The starting design was a 120-residue nanobody, modelled against the strands and adjoining loops of a YhcH/YjgK/YiaL family protein from an unclassified Coraliomargarita. None of the binders was made or assayed; all structures and effects on binding were computed. Residues are numbered sequentially along each chain, not by an antibody scheme.

Target sequence: MLYGKLDTPSTYLPLLGHPIWEEALNALRQLDAGSPLGVQELRGKDMFINVHTYDTLIESDCRFEGHRDMIDVQYIIQGGEYVDWMLKSELLQDGSYQEATDFQYYKTPTRRLSTRVHLRAGYFAIFFPEDGHRPQLSDGVAPSVYKAVVKINRALLD

Starting design: QVQLQESGGGLVQAGGSLRLSCAASGSLSGNNAMGWYRQAPGKQRELVAAITLSLSAIYANSVKGRFTISRDNAANTVYLQMNSLKPEDTAVYYCNVFILPRSDLGESYWGQGTQVTVSS

Computed backbone of the complex, before any changes:
């Protein structure tokens, strides 16, 4: 998991110069308050940006999730949320893996051993396939979020 | 399924005002946003404004301070008050409902569109 601020390159130096990471970062830099909701492809199904807006949820309504093939670059355009992080190896699967959407839910841990990050305007987090994450949590300040997720197939980085 | 009925488009002089409205059929369940997009000839469709169930709004930079989005949750109806209209606002305006049933899976439903023409 990487946590950075888009206007502060020193927070993500290892990503700079790599063609795939530069494309993802440039897609985020082009976002503004008028960016359309929904999916826009960058490299077909292997790389796309998904823009959402939603009201944040109370913790009991939030679920841990993870992906097998796709990397998430989660970026806040407006508003904010908490996202909890925990290694996927420390989580128990909740139901079946959904292959068509590369999606797995995980059971709520019996105790809080997760790390919580605060995503707000201009901040991003990167969740790799090893990273379990629980998004959409209310930060007690912003009632909603306007968010972009760049999805990157890990194979593009091999 | 969600069905959308739009009204309020037309011809107006620069500096004038229009009010768009759009009613959605049935109850919208779960996390959703209602909003407006526009498409001018030869351009891609762009977001104008959107508003969530909690009445949190987003606006395109080109319309901030001139347009106001509002929502009546009891009537499942979204409104766009357009003030200080400019010729650059000329477009077909589309009503939209964006439903988020899962954290990573959003779906859009669209109206038929209404023409807004701003004469100089």
């Amino acid at each position: 998991m990487l946590y950075g601020k888009l206007d502060t390159p020193s927070t993500y130096l290892p990503l700079l110069g790599h063609p795939i990471w530069e494309e993802a970062l440039n897609a985020l830099r082009q976002l503004d308050a008028g960016s359309p909701l929904g999916v826009q492809e960058l490299r077909g199904k292997d790389m796309f940006i998904n823009v959402h807006t939603y009201d944040t949820l109370i913790e009991s309504d939030c679920r841990f999730e993870g992906h097998r093939d796709m990397i998430d670059v989660q970026y806040i355009i407006q508003g904010g949320e908490y996202v909890d992080w925990m290694l996927k190896s420390e989580l128990l699967q909740d139901g079946s893996y959904q292959e068509a959407t590369d999606f797995q839910y995980y059971k709520t841990p019996t105790r809080r051993l997760s790390t919580r990050v605060h995503l707000r305007a201009g901040y991003f987090a990167i969740f790799f396939p090893e990273d379990g994450h629980r998004p959409q949590l209310s930060d007690g300040v912003a009632p909603s979020v306007y968010k972009a997720v760049v999805k990157i197939n890990r194979a593009l980085l091999d | 399924q969600v069905q959308l009925q739009e009204s309020g488009g037309g011809l107006v002089q620069a500096g004038g005002s229009l009010r768009l409205s759009c009613a959605a059929s049935g109850s919208l369940s779960g996390n959703n946003a209602m909003g407006w997009y526009r498409q001018a000839p030869g351009k891609q469709r762009e977001l104008v404004a959107a508003i969530t169930l909690s009445l949190s709004a987003i606006y395109a930079n080109s319309v901030k301070g001139r347009f106001t989005i509002s929502r009546d949750n009891a009537a499942n109806t979204v409104y766009l008050q357009m003030n200080s209209l400019k010729p650059e606002d000329t477009a077909v305006y589309y009503c939209n409902v964006f439903i988020l049933p899962r954290s990573d899976l959003g779906e859009s439903y669209w109206g038929q569109g209404t023409q807004v023409t701003v004469s100089s």

The binder's Asn31 in CDR1 and Thr52 and Ser54 in CDR2 hydrogen-bonded to target Asp55. Nearby, Ser56 bonded to target Ser144 and Ile58 rested on target Tyr146, while framework residues Tyr37 and Leu47 covered the target loop from Gly34 to Leu37. In CDR3, Phe98 lay against target Leu37 and His52, and Leu100 against target His52 and Tyr54. Arg102, Ser103 and Asp104 reached toward the target loops bearing Glu65, Phe103 and Gln136. This design was the first incumbent, the running best on which each trial was built and against which it was judged.

In the first trial, Ser56Pro+Tyr59His+Leu100Ile greatly reduced predicted binding. The variant could not be placed reliably, so its contacts were unknown. Proline removes the hydroxyl that had bonded to target Ser144 and constrains the backbone, which may have disturbed CDR2, but its effect could not be separated from the others.

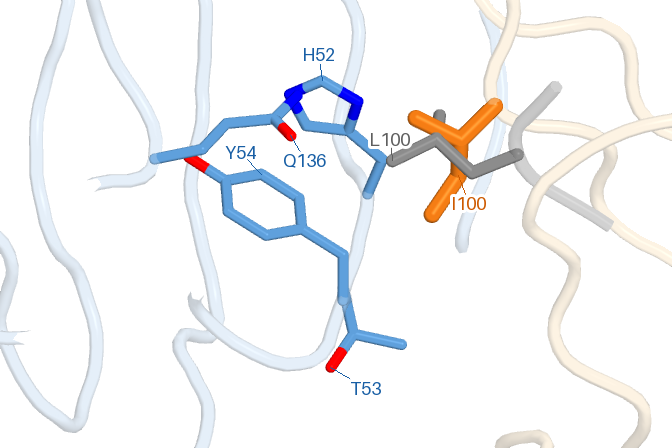
Leu100Ile, with the old side chain in gray, the new one in orange and target His52, Thr53, Tyr54 and Gln136 in blue. In every panel, a dashed line is a polar contact in that particular model; the text follows the consensus of the predictions, so the two can differ.

Ser54Glu+Ser56Gly scored far below the incumbent and gave no dependable pose. The substitutions removed the hydroxyls directed at target Asp55 and Ser144. Glutamate would also bring negative charge beside that aspartate, plausibly replacing a hydrogen bond with repulsion.

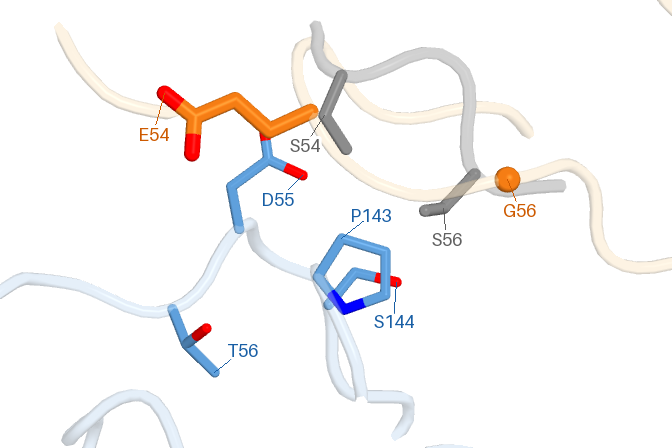
Ser54Glu+Ser56Gly laid onto the earlier design's pose, near target Asp55, Pro143 and Ser144.

The calculation strongly disfavored Thr52Arg+Ser54Ala+Ile58Leu. Binder positions 52 and 54 both lost their side-chain hydrogen bonds to target Asp55. Arg52 bonded instead to target Thr53 and Ser144, Ser56 switched from target Ser144 to Asp55, and Leu58 stayed on target Tyr146. The new bonds apparently did not compensate for disturbing the small hydroxyl residues around the aspartate.

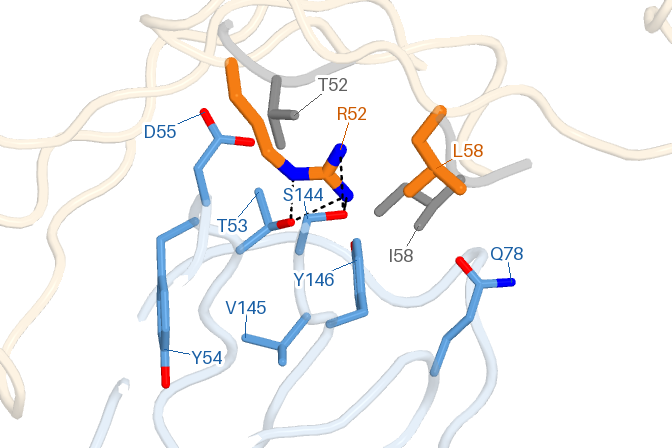
Thr52Arg+Ile58Leu beside target Thr53, Asp55, Ser144 and Tyr146.

With Phe98His+Arg102Tyr, predicted binding was sharply reduced. His98 hydrogen-bonded to target His52 but gave up the phenylalanine's packing there and on target Leu37. Tyr102 still lay against target Phe103 and Tyr105, without the arginine's bonds to target Gln98 and Thr101. Binder Asp104 also came close to the like charges of target Glu65 and Asp72, another possible cost.

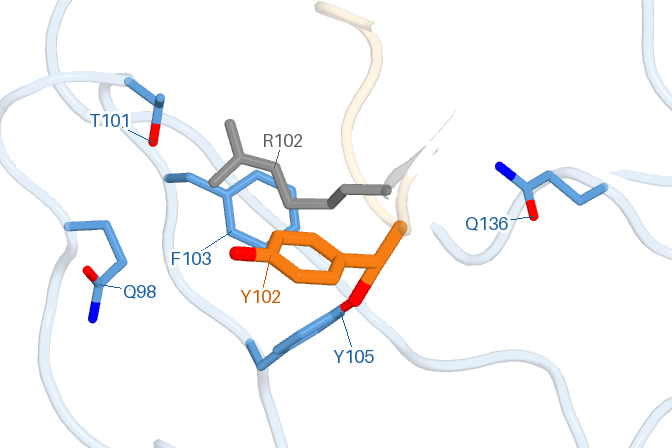
Arg102Tyr among target Gln98, Thr101, Phe103 and Tyr105.

The fifth trial, Ser29Lys+Phe98Glu, fell far below the incumbent in the calculation. Neither residue at position 29 engaged the target steadily. Glu98 only grazed target Leu37 and His52, where the ring had packed, and Arg102 lost its contacts with target Gln98 and Tyr105. A carboxylate was probably ill suited to this partly nonpolar patch.

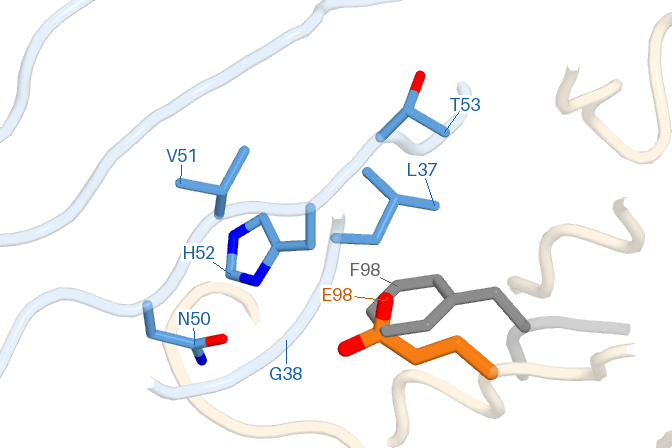
Phe98Glu near target Leu37, Gly38, Asn50 and His52.

Tyr59Arg+Arg102Phe was heavily disfavored by the calculation. Position 59 remained at the fringe, brushing target Ala33. Phe102 could not reproduce the arginine's hydrogen bonds and scarcely met target Phe103 and Tyr105. Together with the earlier tyrosine variant, this suggested that the site suited a long side chain with a hydrogen-bonding, positive tip better than a ring.

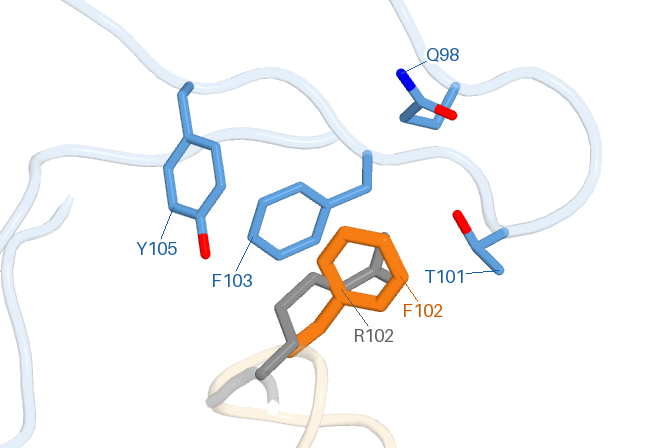
Arg102Phe with target Gln98, Thr101, Phe103 and Tyr105.

Asn31Ser+Leu100Tyr reduced predicted binding by a wide margin. The shorter Ser31 lost the asparagine's hold on target Tyr54 and Asp55. Tyr100 packed against target Tyr54 but not His52, and binder Ser103 parted from target Glu65 and Gln136. Either the loss in CDR1 or the added bulk in CDR3 could have been responsible.

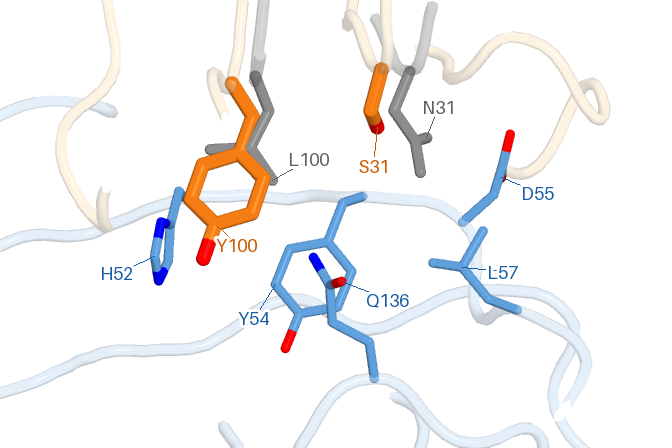
Asn31Ser+Leu100Tyr alongside target His52, Tyr54, Asp55 and Gln136.

Thr52Ile+Phe98Met+Ser103Gly scored far below the incumbent, and no trustworthy complex emerged. The substitutions removed the hydroxyls that had bonded to target Asp55 and Glu65, as well as the ring against target Leu37. With separate parts of the interface altered at once, no single cause could be assigned.

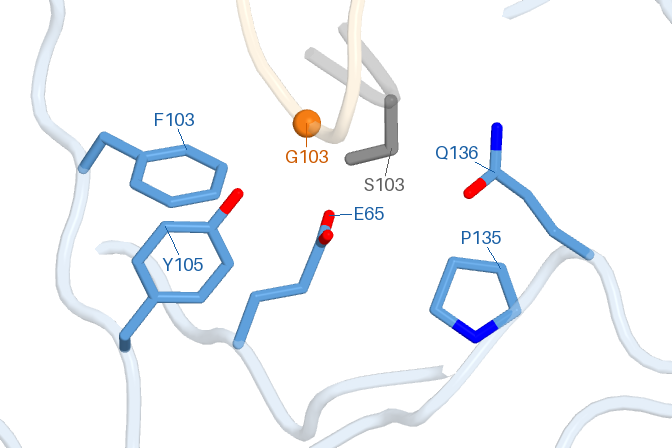
Ser103Gly laid onto the earlier design's pose, near target Glu65, Pro135 and Gln136.

In the ninth trial, Leu100Val+Ser103Tyr reduced predicted binding. Val100 retained only the contact with target Tyr54. Whereas Ser103 had engaged target His52, Glu65 and Gln136, Tyr103 settled among target Gln98, Thr101, Phe103 and Tyr105. Binder Arg102 lost most of its contacts there, as though its enlarged neighbor had displaced it.

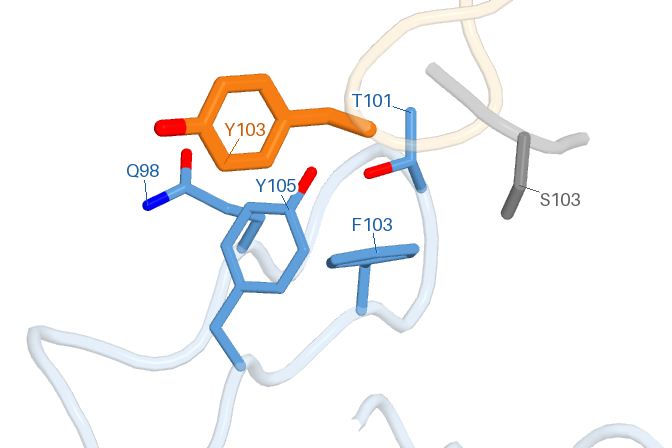
Ser103Tyr, with the old binder laid onto the new pose, beside target Gln98, Thr101, Phe103 and Tyr105.

For Ser54Leu+Asp104Thr, predicted binding was greatly reduced and the pose was uncertain. Leucine cannot offer the serine's side-chain hydrogen bond to target Asp55, which may have mattered. Asp104 had contacted target Asn50 and Phe103, and whether threonine could do the same remained unresolved.

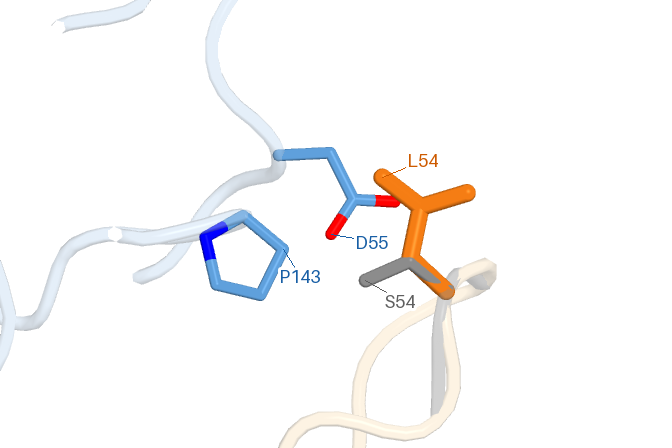
Ser54Leu laid onto the earlier design's pose, next to target Asp55 and Pro143.

Tyr59Leu+Leu100Ile was strongly disfavored by the calculation. Leu59, like the tyrosine, only skimmed target Ala33. Ile100 kept target Tyr54 but lost His52, while Asn31 and Arg102 shed some packing. Branching nearer the backbone may have shifted CDR3, although these modest changes did not fully explain so large a drop.

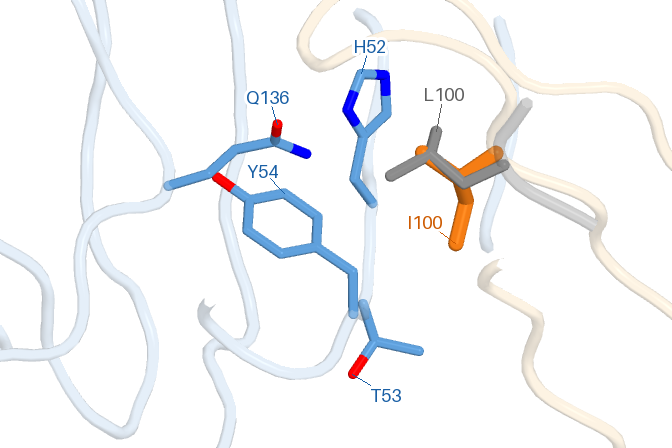
Leu100Ile beside target His52, Thr53, Tyr54 and Gln136.

In the twelfth trial, Ile58Tyr+Gly106Ala improved predicted binding. Tyr58 preserved the packing on target Tyr146, extended it to target Ala33 and Gln78, and hydrogen-bonded to target Ser144. Ala106 made only glancing contact with target His52, and Asp104 lost its backbone bond to target Asn50. The broad ring with its polar tip seemed the likelier source of the gain, though it was not tested alone. Both substitutions were carried forward.

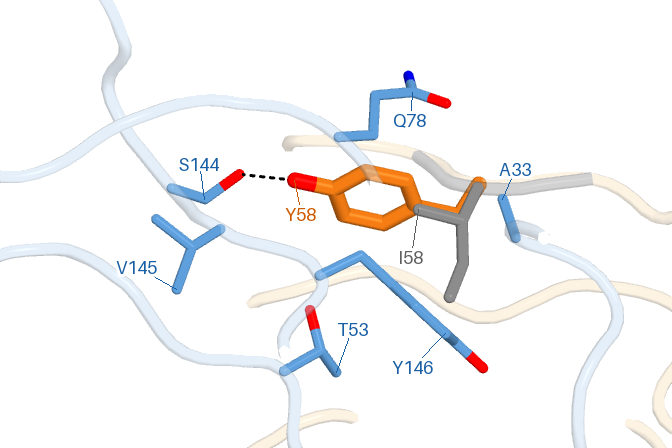
Ile58Tyr among target Ala33, Gln78, Ser144 and Tyr146.

Ser103Asp+Ala106Gln scored below the new incumbent. Asp103 gained a salt bridge to target Lys147 and a hydrogen bond to target Gln74, and Gln106 bonded to target Asn50. However, the serine's bond to target Glu65 gave way to a negative charge near both that residue and target Asp72. Repulsion may have outweighed the added interactions.

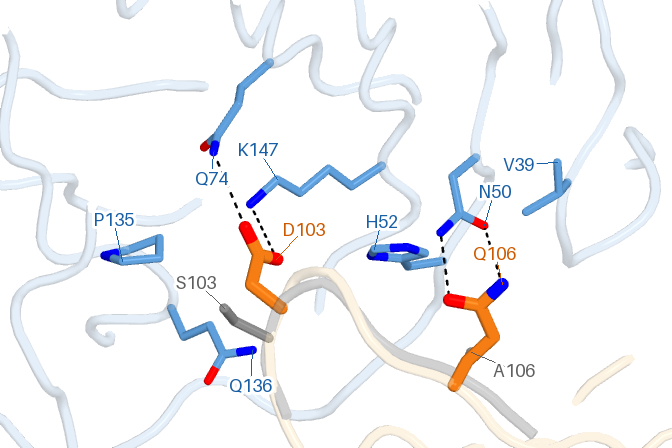
Ser103Asp+Ala106Gln with target Asn50, His52, Gln74 and Lys147.

The calculation disfavored Ser54Gly+Tyr59His+Ser103Asn. Gly54 held target Asp55 through its backbone alone, and His59 stayed peripheral. Asn103 left target Glu65 and Gln136 for target Gln98, Thr101 and Phe103, while Arg102 lost the latter two. As with tyrosine, the replacement at position 103 appeared to compete for the arginine's site.

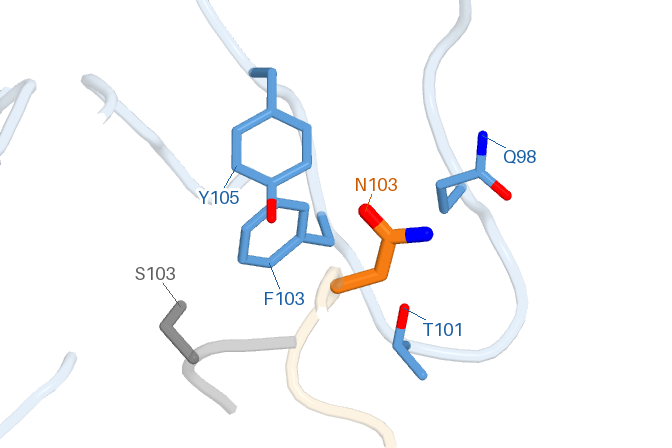
Ser103Asn, with the old binder laid onto the new pose, near target Gln98, Thr101 and Phe103.

Thr52His+Tyr58Ile sharply reduced predicted binding and left no reliable pose. The reversion removed the tyrosine that had spanned target Ala33, Gln78 and Tyr146, while histidine put a bulky ring where threonine had bonded to target Asp55. Since the starting design had docked with Ile58, the substitution at binder position 52 was the more suspect.

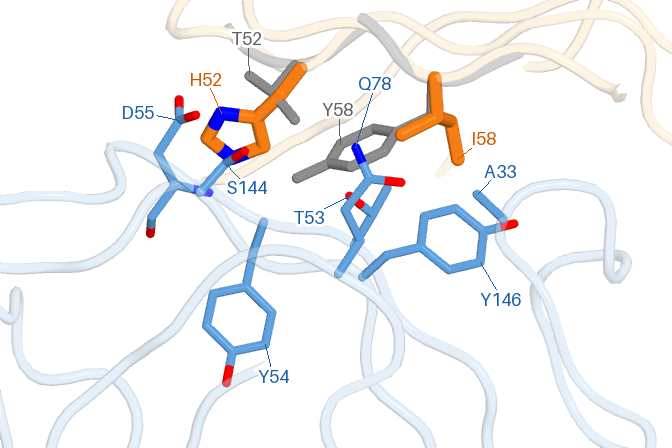
Thr52His+Tyr58Ile laid onto the earlier design's pose, with target Asp55, Gln78, Ser144 and Tyr146.

Phe98Tyr+Ser108Gln was favored by the calculation and became the incumbent. Tyr98 retained the packing on target Leu37 and His52, reached target Thr53, and hydrogen-bonded to target His52. Unlike histidine earlier, it added a polar interaction without sacrificing packing. Gln108 bonded to the backbone of target Leu37, where the shorter serine had made no lasting contact. Together these gains apparently outweighed the contacts that binder Leu100 and Ser103 lost with target His52.

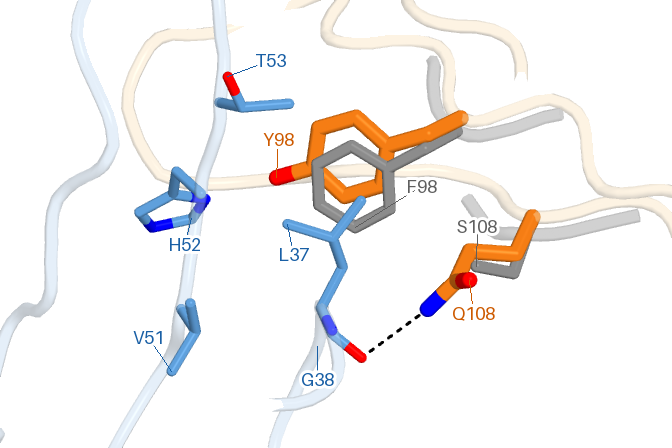
Phe98Tyr+Ser108Gln beside target Leu37, Gly38, His52 and Thr53.

Leu28Ile+Ser29Tyr+Pro101Ile scored above the incumbent and was retained. None of these positions touched the target steadily before or after, and binder Leu53 lost a backbone hydrogen bond to target Asp55. The contacts therefore did not explain the gain, although an effect on the shape of CDR1 or CDR3 was possible.

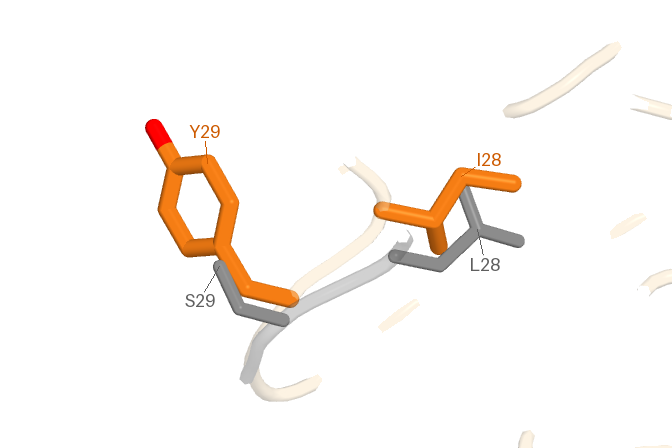
Leu28Ile+Ser29Tyr, with no target residue close enough to be drawn.

That variant was the best design overall, differing from the start by Leu28Ile+Ser29Tyr+Ile58Tyr+Phe98Tyr+Pro101Ile+Gly106Ala+Ser108Gln. It scored far above the starting design, and its interface was predicted with confidence. In this model, binder Asp104 again bonded through its backbone to target Asn50 and also formed a salt bridge with target Lys151.

Final design: QVQLQESGGGLVQAGGSLRLSCAASGSIYGNNAMGWYRQAPGKQRELVAAITLSLSAYYANSVKGRFTISRDNAANTVYLQMNSLKPEDTAVYYCNVYILIRSDLAEQYWGQGTQVTVSS

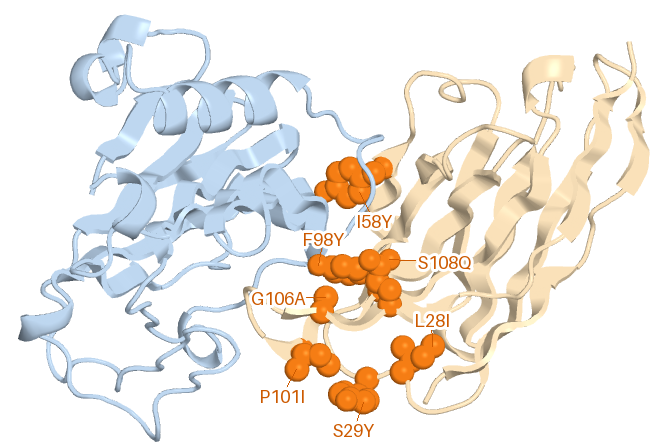
The whole final complex, with the target in pale blue, the binder in pale orange and the side chains that differ from the start as orange spheres.

Because substitutions were always made in groups, the preferences of individual positions remained inferences. Around target Asp55 and Ser144, the predictions favored keeping the binder's compact hydrogen-bonding residues, Asn31, Thr52, Ser54 and Ser56. In CDR3 they favored leucine at 100 against target Tyr54, arginine at 102 to combine hydrogen bonds with packing on target Phe103 and Tyr105, and a small, neutral serine at 103 beside target Glu65. Framework Tyr37 and Leu47 also supported the interface but were never varied.

The changes to avoid, by the same calculations, were bulk or loss of the hydroxyl at binder positions 52, 54 and 103, acidic side chains at 54, 98 and 103, and a ring in place of Arg102. At the interface, the predictions favored side chains that extended the existing contacts: tyrosines at 58 and 98, which kept their packing while adding hydrogen bonds to target Ser144 and His52, and a glutamine at 108 long enough to reach the backbone of target Leu37.